Mutational analysis of an antibody Fv designed against an ester cyclase

An arginine in a loop of the target, an ester cyclase, stood out in the binding site, where the starting antibody Fv met it with hydrogen bonds and a salt bridge. The site also included acidic helix residues, a proline-containing loop and strands rich in threonine and valine. All structures and binding outcomes came from computed predictions of the interface, not from measurement.

Target sequence: MTMDSPQKAAIAQAWARAWDDGDVDALDDLLAPGFTRRTQGSKTSLSADELKKEIRATREAFPDLVTTIDEIVLDGDRVAIFWTSTGTHQAELLGIPATRRKVVTYGSNLCTLSDGKLTDERVTWDPRHLLTALGISTVRHD

Starting design: VH: DVQLQESGPSLVKPSQTLSLTCSVTGDSKNILGWSWIRKFPGNRLEYMGYVLKSGSADYNPSLKSRISITRDTSKNQYYLDLNSVTTEDTATYYCANLKLSYWGQGTLVTVSA VL: DIVLTQSPATLSVTPGNSVSLSCRASQSVDPFVHWYQQKSHESPRLLIKAASQLQSGIPSRFSGSGSGTDFTLSINSVETEDFGMYFCQQNEGGPYTFGGGTKLEIK

The two are predicted to dock like this:
Amino acid sequence: MTMDSPQKAAIAQAWARAWDDGDVDALDDLLAPGFTRRTQGSKTSLSADELKKEIRATREAFPDLVTTIDEIVLDGDRVAIFWTSTGTHQAELLGIPATRRKVVTYGSNLCTLSDGKLTDERVTWDPRHLLTALGISTVRHD
Amino acid sequence: DVQLQESGPSLVKPSQTLSLTCSVTGDSKNILGWSWIRKFPGNRLEYMGYVLKSGSADYNPSLKSRISITRDTSKNQYYLDLNSVTTEDTATYYCANLKLSYWGQGTLVTVSA
Amino acid sequence: DIVLTQSPATLSVTPGNSVSLSCRASQSVDPFVHWYQQKSHESPRLLIKAASQLQSGIPSRFSGSGSGTDFTLSINSVETEDFGMYFCQQNEGGPYTFGGGTKLEIK
Repeated sequence: MTMDSPQKAAIAQAWARAWDDGDVDALDDLLAPGFTRRTQGSKTSLSADELKKEIRATREAFPDLVTTIDEIVLDGDRVAIFWTSTGTHQAELLGIPATRRKVVTYGSNLCTLSDGKLTDERVTWDPRHLLTALGISTVRHD
Repeated sequence: DVQLQESGPSLVKPSQTLSLTCSVTGDSKNILGWSWIRKFPGNRLEYMGYVLKSGSADYNPSLKSRISITRDTSKNQYYLDLNSVTTEDTATYYCANLKLSYWGQGTLVTVSA
Repeated sequence: DIVLTQSPATLSVTPGNSVSLSCRASQSVDPFVHWYQQKSHESPRLLIKAASQLQSGIPSRFSGSGSGTDFTLSINSVETEDFGMYFCQQNEGGPYTFGGGTKLEIK
């Protein structure tokens, strides 16, 4: 993947430091004051501080977490980030006790930039890969 | 930065227990698990197992009856014990983090009568 | 155990040329394949994680690709510092295993 702009490179670097290395305060360089994150279909949104807590919890459940940015698309003040995450399920997550199973999860984030920082983020990801990897029945499409 | 260093005996007699220590220095607060790997003469690498910060461990089945990997987080040290060694356990032993992105320099252990 | 077969065992190359190193798994390990370099008297150095993600600090002339059971490490315009051993490793299934290695040497 080619980082063909300074903004894309800055996003990728802060992301990797936070998710892969656990340095969640790297997000302070990326996120605007008042930043919110919402997963599509969720009633609630997370503040930057709540996101940092979610990153720590996710890394504890998947201590070998690797997050790959597959592509970043910039169009004006909009950013789309496509990603793949991998890890081994080693602690309770979402009420599910550690299974030691490998998980691959795919998703995308749609974000808005203001003054070089992200003001909001809307996350879409497919939970079926996670549920299947954990040995939970899949939802049939009918 | 994180630095790892293996320490322990360079010579162990057959049937004894090989005990090694991995000492970790630098900013390791975000490292959540530790691995042991060994390299035999002839460049063959073997993943031996890991221990998580929680104390949970998992081992290569070929070693499971002989191996123990433990940690002392207060000392920032991680340990390998390999029981009942033979000359076939002669290898360079490495400690590494769980994702194998930080490695120690390695320590050669020779098992000989 | 999941067997990783690396080929060739030895690869001779003139600096400046490009090379590809193969890692084939006995069953699918996608994307849980990682690549390491080990020079004489040094510890292994992580190059590529999760099949294609370049590790921080590794030169962009290194790249990884592949899927399923077949994975490739590519080095564009080999430099003299690149000579040494290259290993693939899988952590999809236990026990985690390494390939037998490819020695990259000067032609």

Residues were numbered sequentially along each chain, not by an antibody scheme. Each variant was compared with its parent, the best design up to that point.

The first variant changed heavy-chain leucine 32 to phenylalanine and lysine 99 to leucine, and light-chain asparagine 91 and glutamate 92 to aspartate. According to the prediction, it bound far worse than the parent. In the parent, heavy-chain Lys99 hydrogen-bonded to the backbone of target Asp20 and Leu65, and the light-chain Asn91 backbone to target Lys102. Leucine cannot make lysine's side-chain bonds, but the variant could not be placed reliably on the target, so the cause stayed uncertain.

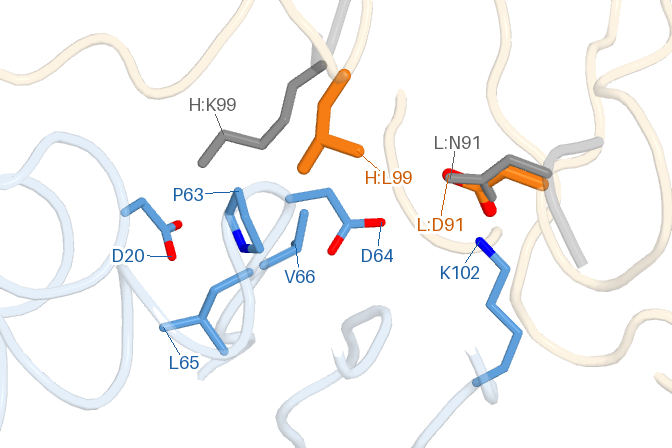
Heavy-chain lysine 99 to leucine and light-chain asparagine 91 to aspartate, overlaid on the parent's pose near target Asp20, Leu65 and Lys102, with old side chains gray, new ones orange and target residues blue. In every panel, a dashed line is a polar contact in that particular model; the text follows the consensus of the predictions, so the two can differ.

Heavy-chain leucine 98 to isoleucine was combined with light-chain aspartate 30 to isoleucine and glutamate 92 to methionine. Versus the parent, this variant was predicted to bind tighter, and it became the new parent. The two acidic residues had made little contact, whereas light-chain Ile30 and Met92 both rested against target Val104, and Met92 also against Thr86. Light-chain Phe32 shifted from target Lys102 and Val104 toward Val66, Thr84 and Ser85, while heavy-chain Ile98 kept target Asp64 but lost Pro63 in this model. Nonpolar coverage of the strands plausibly helped, although no mutation was tested alone.

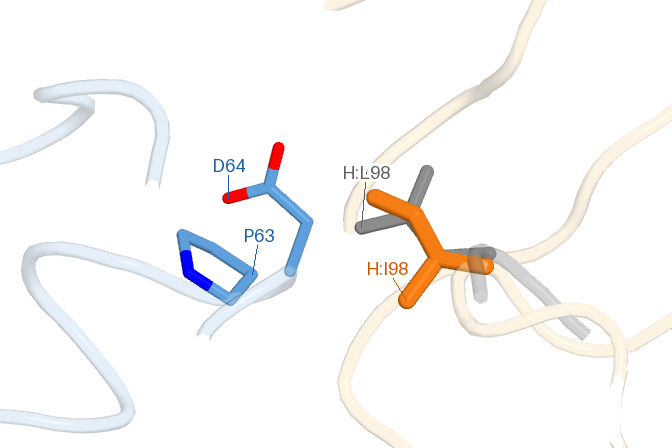
Heavy-chain leucine 98 to isoleucine, beside target Pro63 and Asp64.

Light-chain proline 31 to lysine and alanine 51 to threonine were evaluated next. This variant bound more strongly in the model, and both mutations were carried forward. Pro31 had lain against target Thr68, Lys31 only grazed target Thr68 and Asp70, and neither residue at light-chain position 51 made lasting contact. The contacts did not explain the gain.

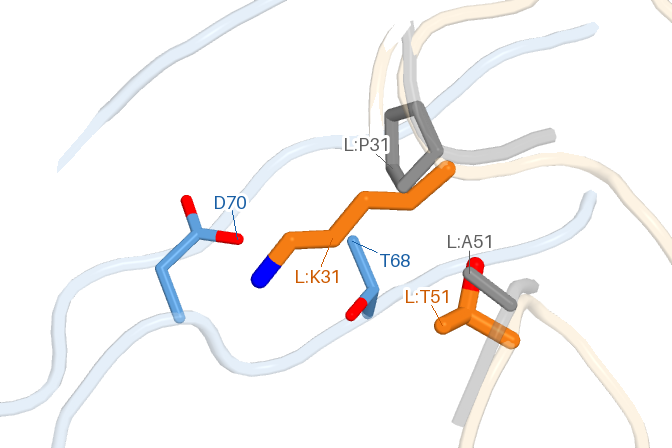
Light-chain proline 31 to lysine and alanine 51 to threonine, with target Thr68 and Asp70.

In the computational screen, changing light-chain lysine 31 to leucine, asparagine 91 to glutamine, methionine 92 to glutamate and proline 95 to valine was predicted to weaken binding. Leu31 reached target Val104, but light-chain positions 30 and 92 both lost it, and Gln91 lacked the backbone hydrogen bond to target Lys102. Val95, like the proline, made no stable contact. Returning a charge to the edge of a nonpolar patch may have contributed.

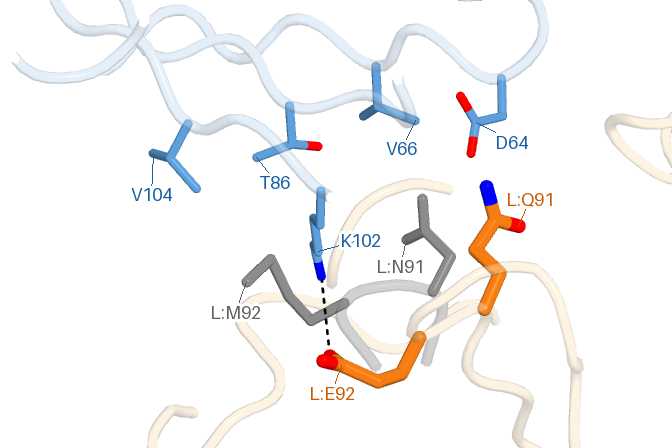
Light-chain asparagine 91 to glutamine and methionine 92 to glutamate, with target Asp64, Lys102 and Val104.

Per the model, heavy-chain lysine 99 to arginine, with light-chain lysine 49 to arginine and alanine 50 to serine, probably lowered affinity. Heavy-chain Arg99 kept the hydrogen bonds to the target backbone and added a salt bridge to target Asp20. Light-chain position 49 switched its salt bridge from target Asp20 to Asp21, and light-chain Ser50 bonded to the target Thr67 backbone. These contacts did not account for the decline, though burying polar groups can cost more than their bonds return.

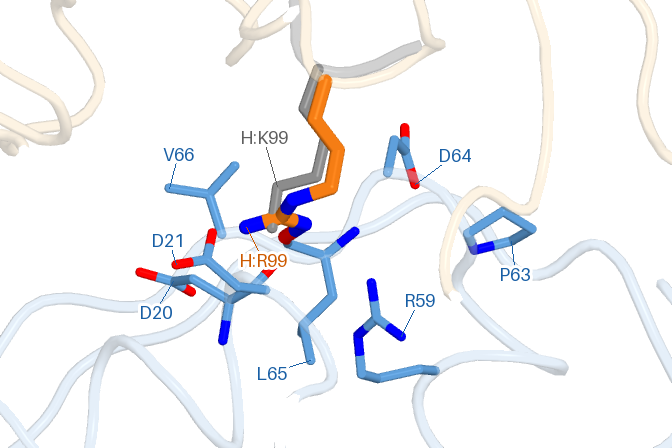
Heavy-chain lysine 99 to arginine, near target Asp20, Arg59 and Leu65.

For heavy-chain asparagine 30 to leucine and serine 56 to aspartate, with light-chain lysine 31 to isoleucine, the predicted result was a large setback. Heavy-chain Asp56 lost the serine's hydrogen bond to target Arg100 and formed no salt bridge despite its complementary charge. Heavy-chain Leu30 added contact with target Asp23, and light-chain Ile31 settled against target Thr68 and Thr84. The lost bond, or a leucine beside an acidic residue, may have outweighed the added packing.

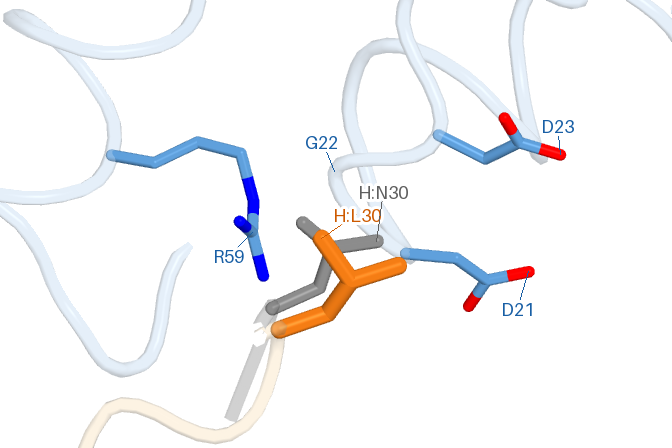
Heavy-chain asparagine 30 to leucine, near target Gly22, Asp23 and Arg59.

According to the prediction, the variant with heavy-chain asparagine 30 to serine and leucine 52 to aspartate bound worse than the parent. Ser30 gave up contact with target Gly22 and a backbone hydrogen bond to target Arg59. Asp52 scarcely reached target Pro63 and Gln90, which leucine had covered, suggesting that a short, charged side chain suited that surface poorly. The salt bridge from heavy-chain Asp58 to target Arg100 also disappeared.

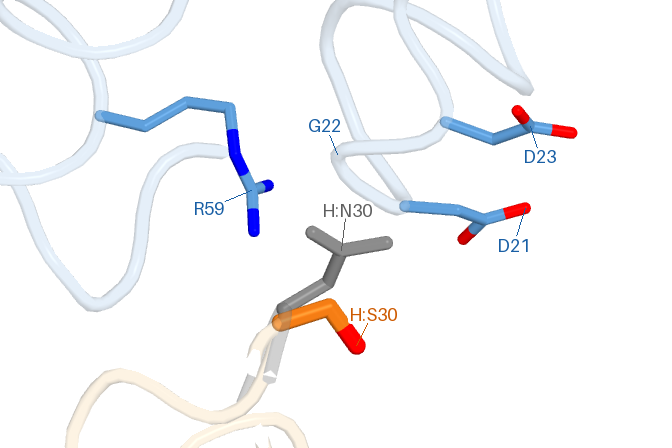
Heavy-chain asparagine 30 to serine, near target Asp21, Gly22 and Arg59.

Heavy-chain leucine 32 to arginine was paired with light-chain lysine 49 to asparagine. Set against the parent, the variant had weaker computed binding. Heavy-chain Arg32 gained a salt bridge to target Glu60 but no longer lay against Arg59. Light-chain Asn49 reduced the salt bridge with target Asp20 to a hydrogen bond and lost target Val66, and heavy-chain Asp58 lost its bridge to target Arg100. The new charge pair apparently did not compensate.

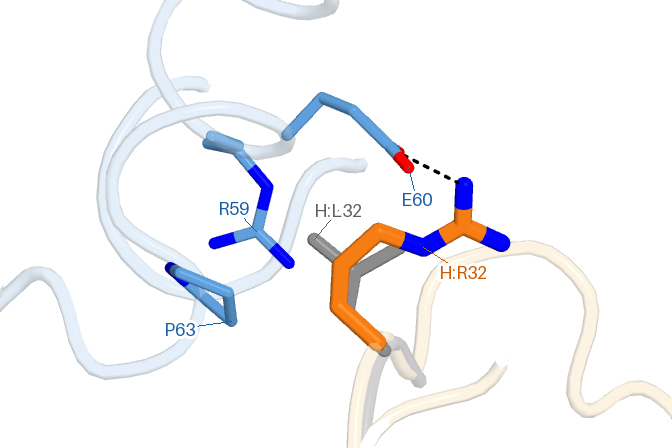
Heavy-chain leucine 32 to arginine, with target Arg59, Glu60 and Pro63.

Heavy-chain asparagine 30 to arginine, leucine 52 to isoleucine and serine 56 to threonine were evaluated with light-chain tyrosine 96 to histidine. This variant was expected to bind about as strongly as the parent, which was retained. Heavy-chain Ile52 preserved packing with target Pro63 and Gln90, but the other mutated positions lost hydrogen bonds to target Arg59, Arg100 and Asp64. The heavy-chain Asp58 salt bridge was also lost. A new bridge from heavy-chain Lys53 to target Glu60 may have offset these losses.

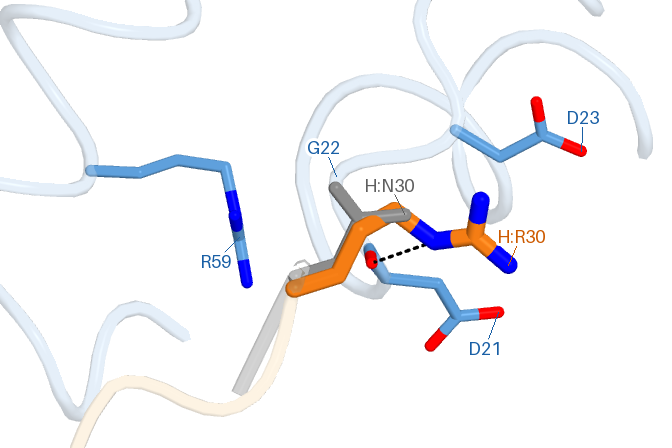
Heavy-chain asparagine 30 to arginine, near target Gly22, Asp23 and Arg59.

In the screen, light-chain isoleucine 30 to leucine with alanine 50 to asparagine was predicted to weaken binding greatly. Leu30 still covered target Val104. Asn50 pressed against target Thr68 and bonded to the Thr67 backbone, both of which alanine had only brushed. Meanwhile, light-chain Gln53 lost its own bond to that backbone, and heavy-chain Asp58 its salt bridge. The larger side chain may have displaced its neighbors.

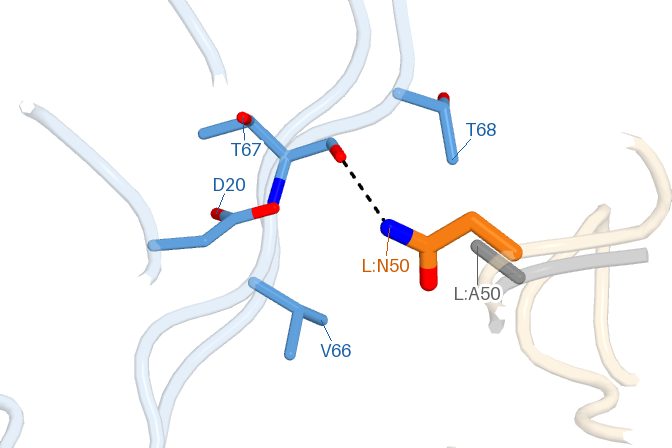
Light-chain alanine 50 to asparagine, beside target Val66, Thr67 and Thr68.

Per the model, heavy-chain leucine 52 to asparagine and serine 56 to glutamate, with light-chain tyrosine 96 to lysine, probably reduced affinity. Heavy-chain Glu56 replaced a hydrogen bond to target Arg100 with a salt bridge. However, heavy-chain Asn52 drew back from target Pro63 and Gln90, and light-chain Lys96 lost the tyrosine's bond to target Asp64. The result again fitted a preference for a nonpolar residue at heavy-chain position 52.

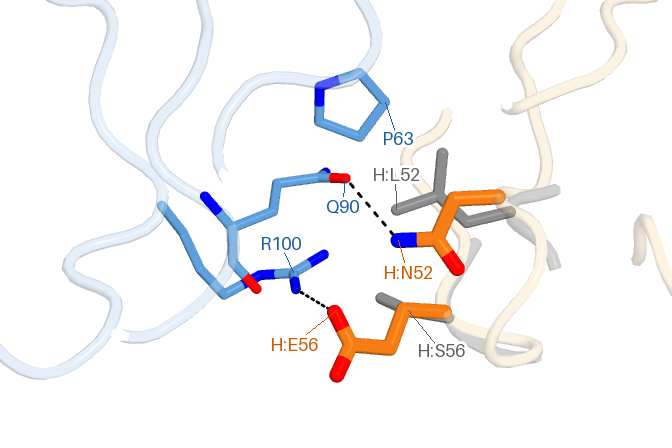
Heavy-chain leucine 52 to asparagine and serine 56 to glutamate, with target Pro63, Gln90 and Arg100.

Heavy-chain aspartate 58 to asparagine with light-chain alanine 50 to leucine amounted to a large predicted setback. The neutral heavy-chain Asn58 could not form the salt bridge to target Arg100. Light-chain Leu50 contacted target Val66, while light-chain Gln53 again lost its bond to target Thr67. Because an earlier variant had lost the salt bridge without net harm, crowding at light-chain position 50 was a plausible contributor.

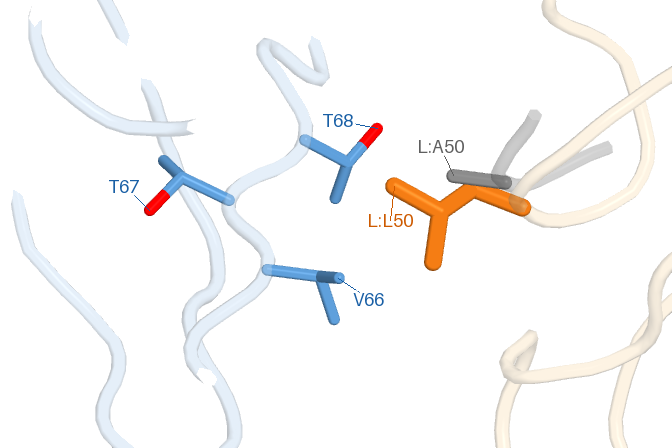
Light-chain alanine 50 to leucine, beside target Val66, Thr67 and Thr68.

Heavy-chain tyrosine 50 to isoleucine, leucine 52 to isoleucine and alanine 57 to proline were combined with light-chain proline 95 to valine. According to the prediction, this variant bound better than the parent, and it was carried forward. Heavy-chain Ile50 gave up the tyrosine's hydrogen bond to target Gln90, but heavy-chain Asp58 took up that partner and also packed against target Arg100. Heavy-chain Ile52 kept target Gln90 but not Pro63, light-chain Met92 regained target Thr86, and light-chain Val95 made no stable contact. Heavy-chain Pro57 preserved the backbone bond to target Arg100 and may have stiffened its loop, although the individual effects were not separated.

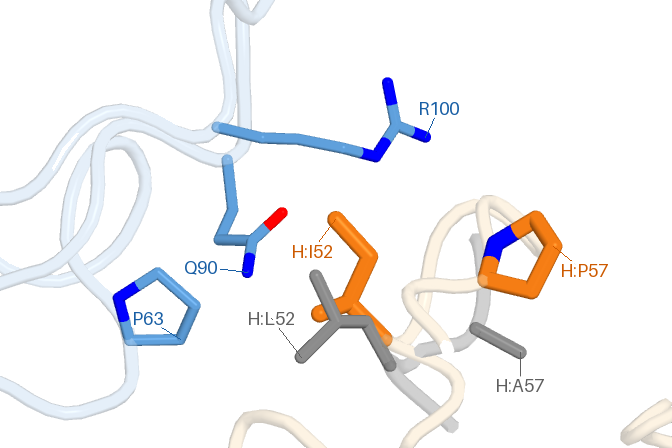
Heavy-chain leucine 52 to isoleucine and alanine 57 to proline, with target Pro63, Gln90 and Arg100.

Heavy-chain isoleucine 98 to valine and lysine 99 to asparagine were combined with light-chain lysine 31 to valine. Variant and parent were predicted to bind about equally, and the parent was kept. Heavy-chain Val98 retained contact with target Pro63 and Asp64, whereas heavy-chain Asn99 lost the bonds to the backbone of target Asp20 and Leu65. New packing by light-chain Val31 on target Thr68, and by heavy-chain Ile52 on target Pro63, may have compensated.

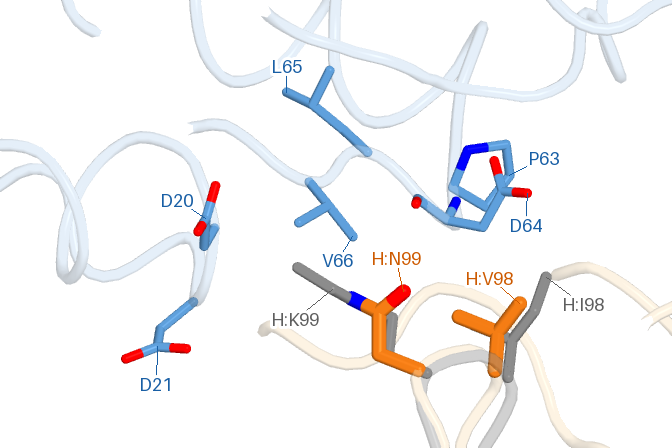
Heavy-chain lysine 99 to asparagine and isoleucine 98 to valine, with target Asp20, Pro63, Asp64 and Leu65.

The best design overall carried the new residues Ile50, Ile52, Pro57 and Ile98 in the heavy chain, and Ile30, Lys31, Thr51, Met92 and Val95 in the light chain. It was predicted to bind far better than the starting design, with a confidently modelled interface.

Final design: VH: DVQLQESGPSLVKPSQTLSLTCSVTGDSKNILGWSWIRKFPGNRLEYMGIVIKSGSPDYNPSLKSRISITRDTSKNQYYLDLNSVTTEDTATYYCANIKLSYWGQGTLVTVSA VL: DIVLTQSPATLSVTPGNSVSLSCRASQSVIKFVHWYQQKSHESPRLLIKATSQLQSGIPSRFSGSGSGTDFTLSINSVETEDFGMYFCQQNMGGVYTFGGGTKLEIK

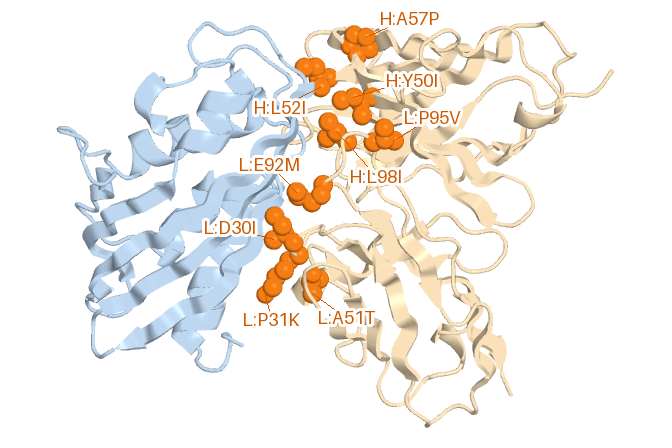
The final complex, with the target pale blue, the binder pale orange and side chains that differ from the start as orange spheres.

Taken together, the predictions favored nonpolar coverage of the target's strands, with light-chain Ile30 and Met92 on target Val104 and light-chain Phe32 across target Val66, Thr68 and Thr84 to Thr86. They also favored aliphatic side chains at heavy-chain positions 32, 52 and 98, around target Pro63, Asp64 and Gln90. Polar contacts completed the preferred interface: heavy-chain Ser56, Asp58 and the Pro57 backbone held target Arg100, and light-chain Lys49 and heavy-chain Lys99 met target Asp20, although Lys99 was replaceable in one combination. Light-chain Gln53, Asn91 and Tyr96 hydrogen-bonded to target Thr67, Lys102 and Asp64, respectively.

The predictions disfavored variants with residues larger than alanine at light-chain position 50, polar residues at heavy-chain position 52, or acidic residues at heavy-chain position 56 or light-chain position 92. An added salt bridge or hydrogen bond did not by itself signal better predicted binding. Because every variant combined mutations, these preferences remained inferences.